The target is a putative monooxygenase from Paracoccaceae. The site bound in these models spans parts of its helices, neighbouring strands and connecting loops, and the binder is an antibody Fv.

Target sequence: MALTILAQVRAVSGTEDQTRAEMTKLLAPTRAEAGCLFYDFYADNNDPCLFLFFEEWESRAHLEAHLQSPHLQACRAATADLGLTWVVNELSKVE

Starting design: VH: QVQLVESGGGVVQPGRSLRLSCASSGFDFEDYSMHWVRQPPGKGLEWVAFIRSDSDRKYYSDSVKGRFTISRDNSKNTVYLQMNSLRAEDTALYYCARLDAIDDDGKIENYWGQGTLVTVSS VL: EIVLTQSPSSLSASVQDRVTITCRASQVIDITLAWFQQKPGKAPKLLIYAADKLVSGVPSRFRGSGSGTDFTLTISSLQPEDFATYYCQQKDRRSRTFGGGTKVDIK

The predicted pose of the binder on its target:
Amino acid sequence: MALTILAQVRAVSGTEDQTRAEMTKLLAPTRAEAGCLFYDFYADNNDPCLFLFFEEWESRAHLEAHLQSPHLQACRAATADLGLTWVVNELSKVE
Amino acid sequence: QVQLVESGGGVVQPGRSLRLSCASSGFDFEDYSMHWVRQPPGKGLEWVAFIRSDSDRKYYSDSVKGRFTISRDNSKNTVYLQMNSLRAEDTALYYCARLDAIDDDGKIENYWGQGTLVTVSS
Amino acid sequence: EIVLTQSPSSLSASVQDRVTITCRASQVIDITLAWFQQKPGKAPKLLIYAADKLVSGVPSRFRGSGSGTDFTLTISSLQPEDFATYYCQQKDRRSRTFGGGTKVDIK
């Protein structure tokens, strides 16, 4: 079953440009994964430290493969010292 | 074994309608998205439409948007393509496909049917 | 919209030749490119995804390379079963875009 994910990333002030750059590197390799149905990255128009991913995956197995991917592991390593805060929601469409 | 079998192709006049079916077996059809891809005789491949496992998301190429409707019946393991207002340029072999499959080892797989031929001519 | 331009549109080659096929995207697509093989009367077969990742069971003589806009499929030593038409394909979320194809004929 398809999964809908909204992932919020909050950067510490002063790290927002680096955070944006590292997260942007995820887009192409993630979109090339099997079962990545949708993967877009957003910056909040009012809060320069707030970023969001809107994601759709063919199945939980596909999402789990993504979470173990080399590009996600590289992103985690590159941002390990930035103090990022994540909020991740798995969503169901109400209507 | 995964199997996809298209049917419903034929010869029709421009402006008429045709409904294609794709019967599936060998996997849990209700869990997976399906595509239609077409190939005009002697020409290249063209993606046509997508439907998510729950029918909640449907997407179409610009060349067919507004004329074609993709649907599915998970109780029958079947995906459909309703083709209205057919044009000569819709003449093609129509494949159904599962393009986002992975095997038991997490490796990429694609599954395609044999195709069903649609000929639109006066 | 993204246009994929393959070249050459056709070529003739002998068994054991090295064959190179190119695909150019009209805008940067990074690595969201796949390669398919299609034999006459058969459905397409996926060879390579994510620009350079070989699908399980595909012979290692097939290699993909490139990123951004310029991509290459190389067959290092052409075999009789490799005479086919090859398509590049870009994955755009849930949709797909195909190149025009490259027919590889026996000389």
């Amino acid at each position: 079953m398809a999964l809908t994910i909204l992932a919020q990333v909050r950067a510490v002030s002063g790290t927002e440009d680096q955070t944006r750059a590292e997260m942007t590197k995820l887009l192409a390799p993630t979109r090339a994964e099997a079962g990545c149905l949708f993967y877009d990255f957003y910056a909040d128009n009012n809060d320069p430290c707030l970023f969001l991913f809107f994601e759709e995956w063919e199945s939980r197995a596909h999402l789990e493969a993504h979470l173990q991917s080399p590009h996600l592991q590289a992103c985690r390593a590159a941002t390990a010292d930035l103090g990022l805060t994540w909020v991740v929601n798995e969503l169901s469409k109400v209507e | 074994q995964v199997q996809l079998v298209e049917s419903g192709g034929g010869v029709v006049q421009p402006g008429r309608s045709l409904r294609l079916s794709c019967a599936s077996s060998g996997f849990d059809f209700e869990d997976y998205s399906m595509h239609w891809v077409r190939q005009p005789p002697g020409k290249g491949l063209e993606w046509v439409a997508f439907i998510r496992s729950d029918s909640d998301r449907k997407y179409y190429s610009d060349s067919v948007k507004g004329r074609f409707t993709i649907s599915r019946d998970n109780s029958k393991n079947t995906v459909y393509l309703q083709m209205n207002s057919l044009r000569a340029e819709d003449t093609a072999l129509y494949y159904c496909a599962r393009l986002d499959a992975i095997d038991d080892d997490g490796k990429i797989e694609n599954y395609w049917g044999q195709g069903t031929l649609v000929t639109v001519s006066s | 919209e993204i246009v994929l331009t393959q070249s050459p549109s056709s070529l003739s080659a002998s068994v054991q030749d090295r064959v190179t096929i190119t695909c150019r995207a009209s805008q940067v697509i990074d690595i969201t490119l796949a390669w398919f093989q299609q034999k006459p009367g058969k459905a397409p077969k996926l060879l390579i995804y994510a620009a350079d990742k070989l699908v399980s069971g595909v012979p290692s003589r097939f290699r993909g390379s490139g990123s951004g806009t310029d991509f290459t499929l190389t067959i290092s030593s052409l075999q009789p079963e490799d005479f086919a038409t090859y398509y590049c394909q870009q994955k755009d979320r849930r949709s797909r875009t195909f190149g025009g194809g490259t027919k590889v004929d026996i000389k």

On the target, A28 to C36 form an alanine-rich stretch of helix and loop. L37 and F38 offer a hydrophobic patch, with acidic D40, E56 and E58, helical H62 and the N-terminus also in reach. Numbering is sequential along each chain, not an antibody scheme. Binder residues carry VH or VL, and unprefixed residues are the target's. Every structure and binding outcome here is computed rather than measured. Each candidate is compared with the baseline, the best design so far.

## Candidate 1: VH Y32R and VH D54E

Introduced into the starting design, VH Y32R and VH D54E produce a predicted loss in binding. VH Y32 in CDR-H1 rests against E58, while VH D54 in CDR-H2 has no stable partner. Arginine might seem a natural match for E58, but the candidate cannot be placed reliably, and neither edit can be blamed alone. Both are dropped.

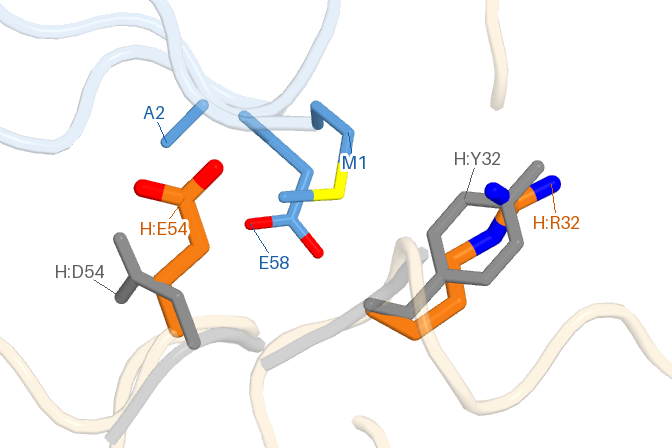
VH Y32R and VH D54E laid onto the earlier pose near M1, A2 and E58, with old side chains gray, new ones orange and target residues blue. Dashes in these pictures mark polar contacts in a single prediction; the discussion ignores those that don't recur across predictions.

## Candidate 2: VL R94L

Following VL R94L, predicted affinity stays about level with the baseline. The CDR-L3 arginine lies against L37 and F38 and forms a salt bridge with E56. Leucine keeps the packing and gives up the bridge, which suggests that a positive charge is dispensable here. With nothing gained, the baseline keeps arginine.

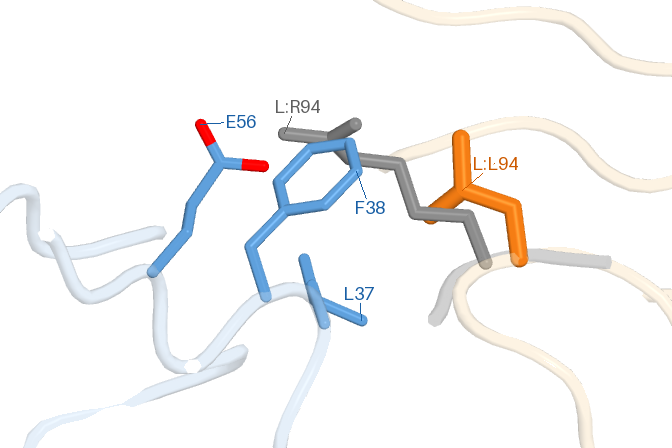
VL R94L beside L37, F38 and E56.

## Candidate 3: VH I102N

With VH I102N engineered in, the target is expected to find the Fv a looser partner. The CDR-H3 isoleucine leans on H62, and a small polar amide may cover that ring less well. No dependable pose emerges to check this, and isoleucine stays.

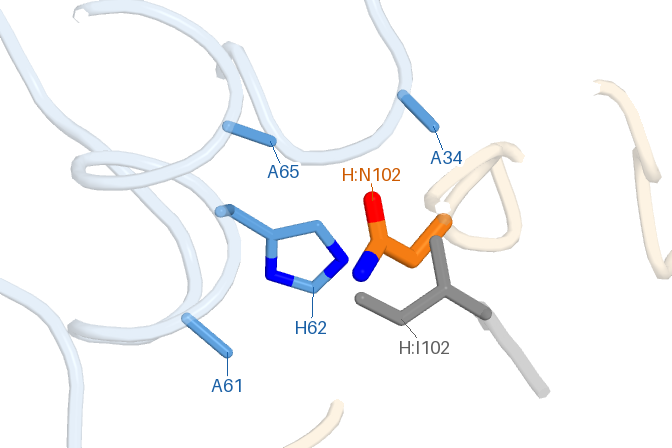
VH I102N with A34, A61, H62 and A65.

## Candidate 4: VL T32I and VL K91Q

Carrying VL T32I and VL K91Q, the Fv is predicted to bind far worse than the baseline. VL T32 in CDR-L1 touches R31 and A32, and VL K91 in CDR-L3 hydrogen-bonds to the backbone of E33 and C36. Neutral glutamine may serve those carbonyls poorly, or isoleucine may crowd the helix. The candidate's placement is too uncertain to tell, and neither edit is kept.

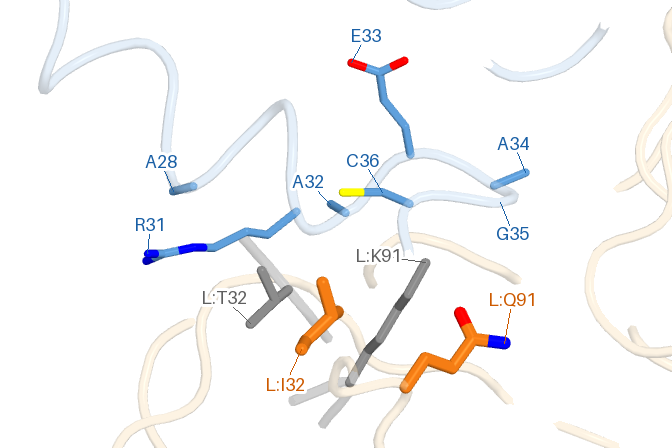
VL T32I and VL K91Q facing A28 and the stretch from R31 to C36.

## Candidate 5: VH D31E and VL R93Y

In this model, VH D31E and VL R93Y appear to leave the Fv better at binding. VL R93 in CDR-L3 contacts F38 and pairs with D40. Tyrosine packs against L37, F38 and D40 and hydrogen-bonds to R31, D40 and the Y39 backbone, so its ring and hydroxyl plausibly suit a greasy patch with a polar rim. In CDR-H1, VH D31 only grazes M1 and E58, whereas the longer glutamate lies against M1 and bonds to its backbone. The credit cannot be divided, and both edits enter the baseline.

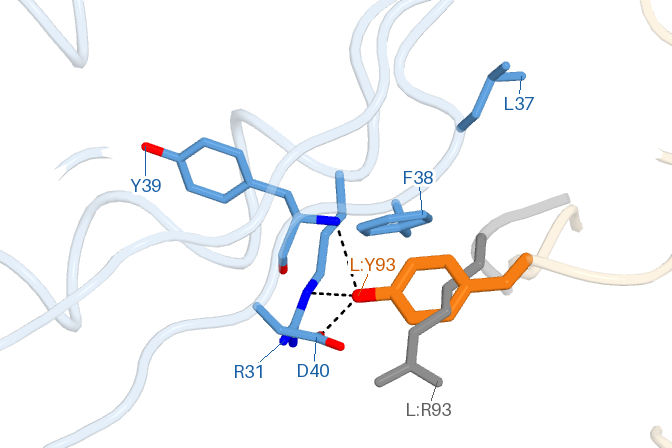
VL R93Y among R31, L37, F38, Y39 and D40.

## Candidate 6: VH L99R

The computed verdict on VH L99R is greatly reduced binding. This CDR-H3 leucine has no persistent target contact, and the candidate has no trustworthy pose, so contacts do not explain the loss. Leucine may support the loop in a way that a long, charged side chain cannot. It is retained.

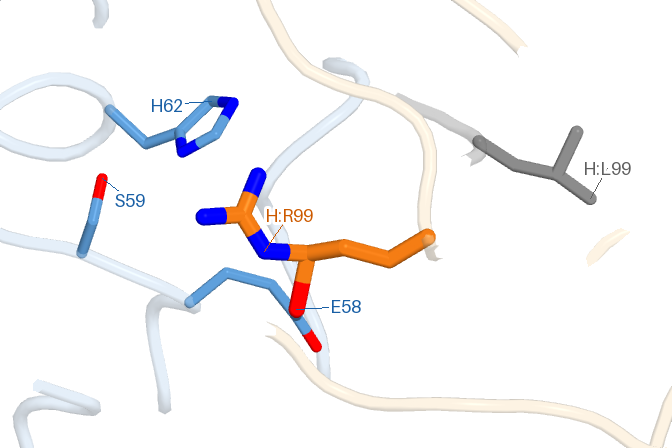
VH L99R with E58, S59 and H62.

## Candidate 7: VL Y49K

Introduced into the baseline, VL Y49K produces a large predicted loss in binding. This framework tyrosine merely brushes A32, and with lysine the docking becomes uncertain. So slight a contact hardly accounts for the loss; perhaps the ring braces nearby loops. The edit is dropped.

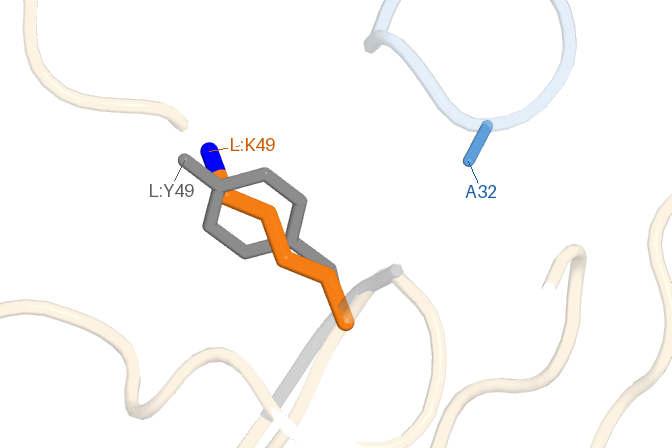
VL Y49K near A32.

## Candidate 8: VL D30Y

Following VL D30Y, modelled affinity falls far below the baseline. The CDR-L1 aspartate sits against A28. A bulky neutral ring may suit this helix less well than a short acid, but there is no reliable complex to inspect. Aspartate stays.

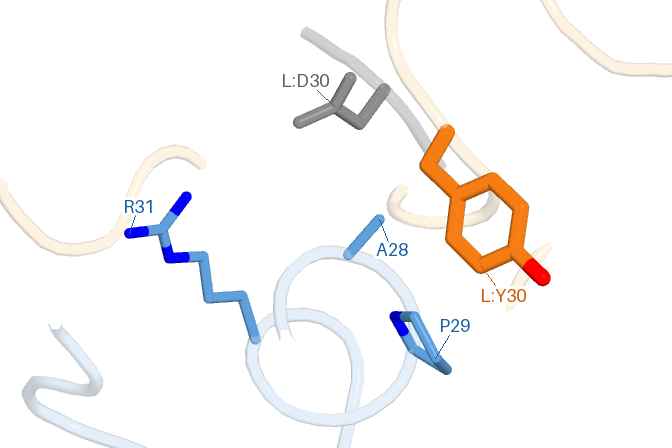
VL D30Y beside A28, P29 and R31.

## Candidate 9: VH Y32F and VH R52S

If VH Y32F and VH R52S are built in, the Fv is predicted to be a looser partner. VH Y32 lies against H62 in this baseline, while phenylalanine only skims E58. VH R52 in CDR-H2 contacts A2 and L37 and forms a salt bridge with E56, and serine keeps none of this. Losing arginine looks the likelier cause, though the pair does not isolate it. Both edits are discarded.

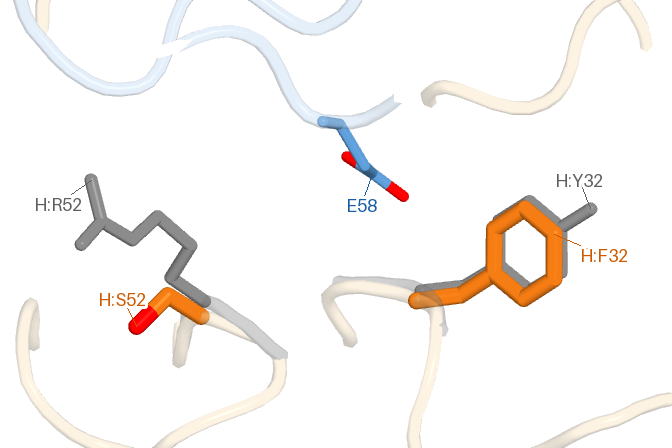
VH R52S and VH Y32F near E58, with the old binder laid onto the new pose.

## Candidate 10: VL T32D and VL Y93A

Carrying VL T32D and VL Y93A, the Fv is expected to bind worse than the baseline. Alanine gives up the tyrosine's hydrogen bonds and scarcely reaches L37 and F38. The new aspartate keeps the threonine's contact with A32 but loses R31, despite their opposite charges. Either change could contribute, and the baseline stands.

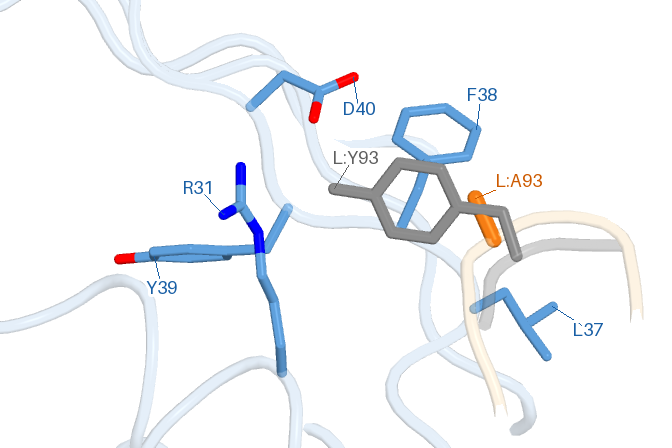
VL Y93A with R31, L37, F38, Y39 and D40.

## Candidate 11: VH I108D and VL Y93Q

In the model, VH I108D and VL Y93Q appear to leave the Fv worse at binding. Glutamine still touches F38 and bonds to D40 and the Y39 backbone, but loses the L37 packing and the hydrogen bond to R31. In CDR-H3, aspartate gives up the isoleucine's contact with A34. Reduced nonpolar contact at either position may be responsible, and neither edit is kept.

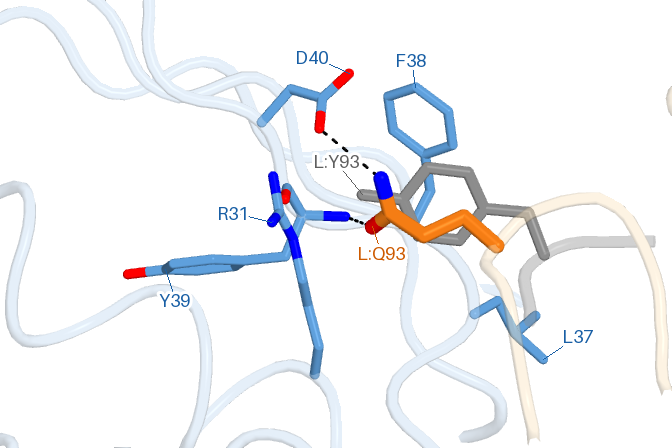
VL Y93Q facing R31 and the stretch from L37 to D40.

## Candidate 12: VL R94Y

The verdict on VL R94Y is improved predicted binding. In the current baseline, this arginine no longer holds any stable target contact. Tyrosine settles against L37 and hydrogen-bonds to E56. Leucine offered only packing and broke even, albeit in an earlier background, so combining a ring with a polar tip may be what helps. The edit joins the baseline.

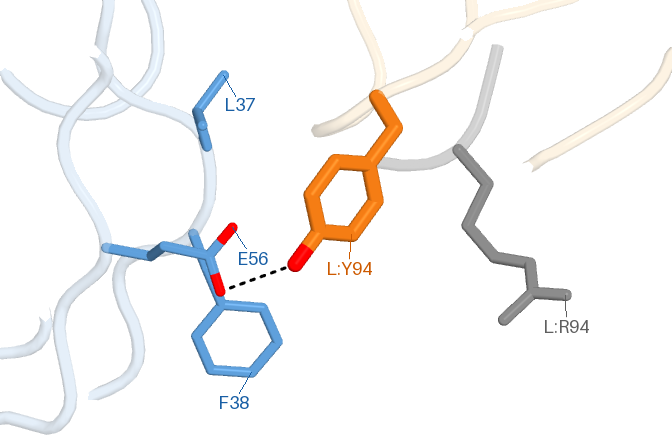
VL R94Y beside L37, F38 and E56.

## Candidate 13: VH R52T

Introduced alone, VH R52T produces a large loss in computed binding. Arginine reaches across A2 and L37 and pairs with E56, while threonine only just meets L37. Together with the earlier serine, this suggests that the position needs length and positive charge. Arginine remains.

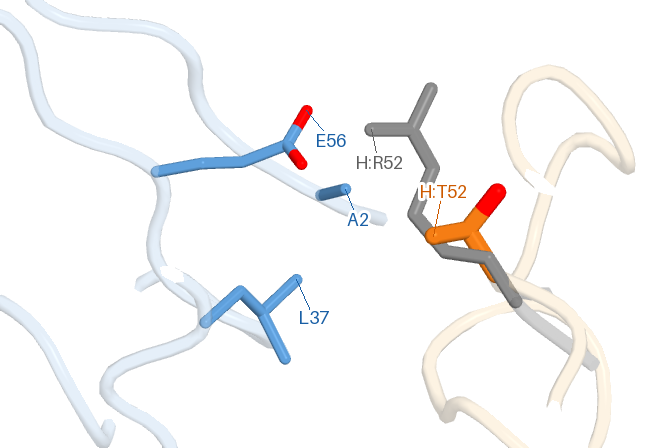
VH R52T with A2, L37 and E56.

## Candidate 14: VH S33V

Following VH S33V, predicted affinity increases over the baseline. The CDR-H1 serine bonds to E58 through both backbone and hydroxyl. Valine keeps the backbone bond and packs against L37 and E58, apparently a worthwhile trade beside the hydrophobic patch. Nearby, VH Y32 shifts from E58 to H62, and VH S53 engages M1 and A2 as VH E31 releases M1. Valine is carried forward.

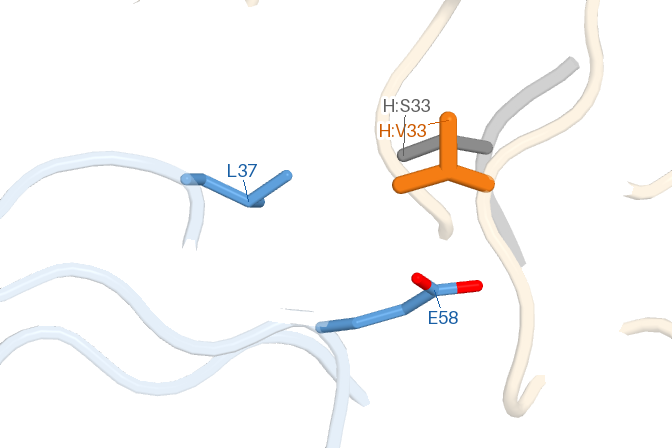
VH S33V beside L37 and E58.

## Candidate 15: VH S53N

With VH S53N engineered in, the target is expected to find the Fv a looser partner. The CDR-H2 serine touches M1 and bonds to the A2 backbone. Asparagine touches both but bonds to the E58 backbone instead. Despite some gains elsewhere, CDR-H3 loses backbone hydrogen bonds to G35 and H62, so the larger residue may shift how the Fv sits. Serine stays.

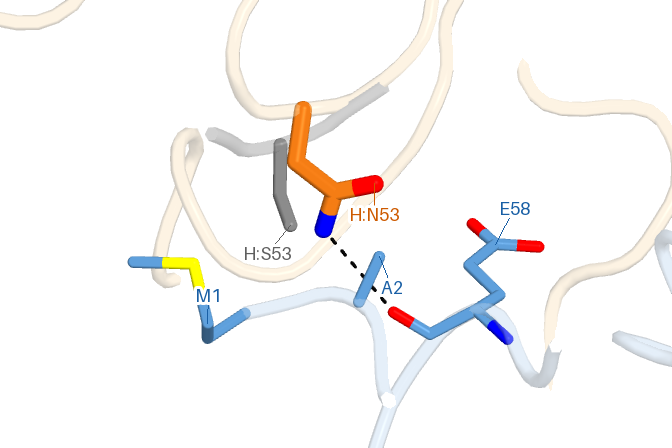
VH S53N among M1, A2 and E58.

## Candidate 16: VH A101N

Carrying VH A101N, the Fv is predicted to bind far worse than the baseline. The CDR-H3 alanine lightly touches A34, E58 and H62, while asparagine finds no lasting partner. Its neighbours also let go: VH D100 and VH I102 lose their backbone bonds to G35 and H62, and VH I108 leaves A34. The loop probably needs a small residue here to seat itself, and alanine is kept.

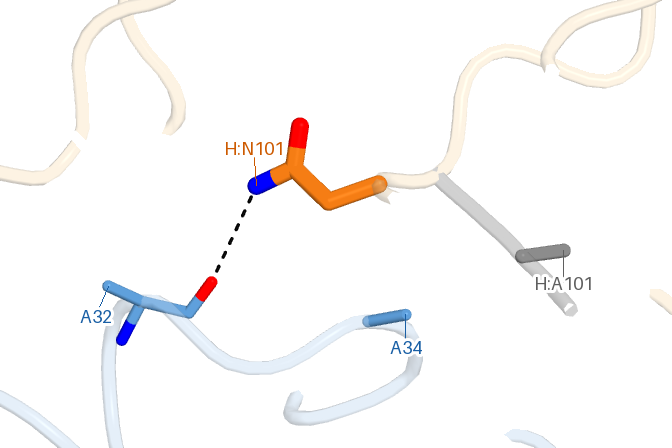
VH A101N near A32 and A34, with the old binder laid onto the new pose.

## Candidate 17: VL D30Y

Modelled on the present baseline, VL D30Y appears to leave the Fv much worse at binding, as it did before. This time there is a pose, with tyrosine against A28 just as aspartate is, so the contacts do not explain the loss. The acid may contribute longer-range attraction, perhaps to R31. The edit is again dropped.

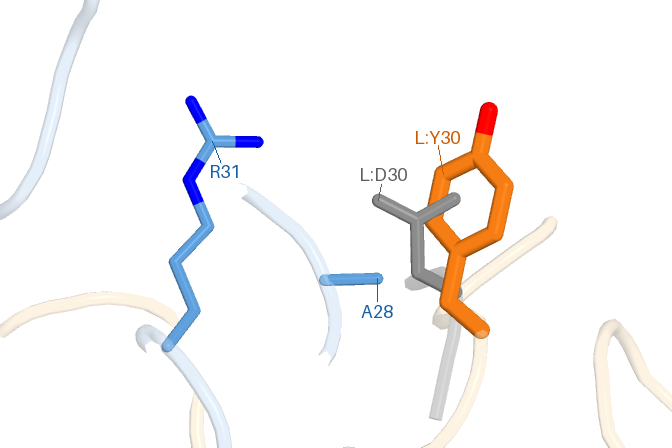
VL D30Y with A28 and R31.

## Candidate 18: VL K91E

The computed verdict on VL K91E is sharply reduced binding. Lysine donates hydrogen bonds to the E33 and C36 backbone, which a carboxylate cannot do, and the candidate finds no convincing placement. The earlier glutamine result, though paired with another edit, also fits a preference for a cationic donor. Lysine stays.

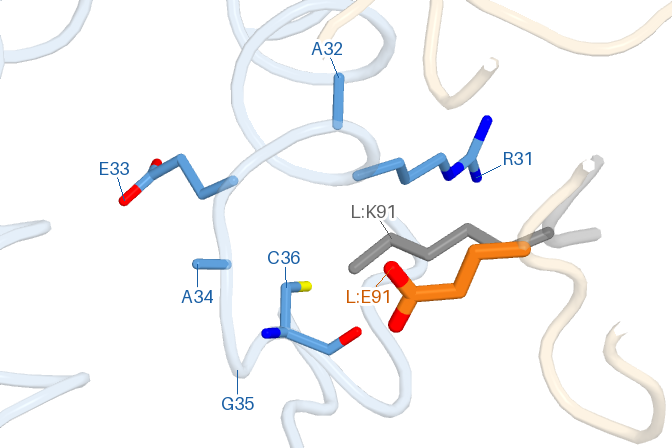
VL K91E laid onto the earlier pose, facing R31 through C36.

## The resulting design

Candidate 14 is the best overall, carrying VH D31E, VH S33V, VL R93Y and VL R94Y. It is predicted to bind far better than the start, and its interface is modelled with confidence.

Final design: VH: QVQLVESGGGVVQPGRSLRLSCASSGFDFEEYVMHWVRQPPGKGLEWVAFIRSDSDRKYYSDSVKGRFTISRDNSKNTVYLQMNSLRAEDTALYYCARLDAIDDDGKIENYWGQGTLVTVSS VL: EIVLTQSPSSLSASVQDRVTITCRASQVIDITLAWFQQKPGKAPKLLIYAADKLVSGVPSRFRGSGSGTDFTLTISSLQPEDFATYYCQQKDYYSRTFGGGTKVDIK

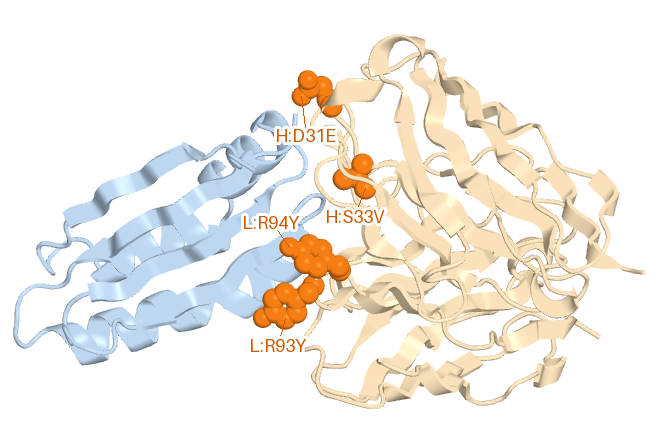
The whole final complex, with the target pale blue, the binder pale orange and side chains that differ from the start as orange spheres.

The predictions favor covering L37 and F38 while satisfying the acids around them. Tyrosines at VL 93 and VL 94 do both, bonding to D40 and E56 respectively, although VL 93 is never edited alone. A compact hydrophobe at VH 33 adds packing while its backbone holds E58. Long cationic side chains are favored at VH 52, where arginine meets E56, and at VL 91, where lysine meets the E33 and C36 backbone.

Around that core, the models prefer small residues at VH 53 and VH 101, aspartate at VL 30, and isoleucine at VH 102 and, less certainly, VH 108. They argue against shortening VH R52, reversing the charge of VL K91, placing tyrosine at VL 30, or putting positive charge at VH L99 or VL Y49, which seem to matter despite making little contact with the target.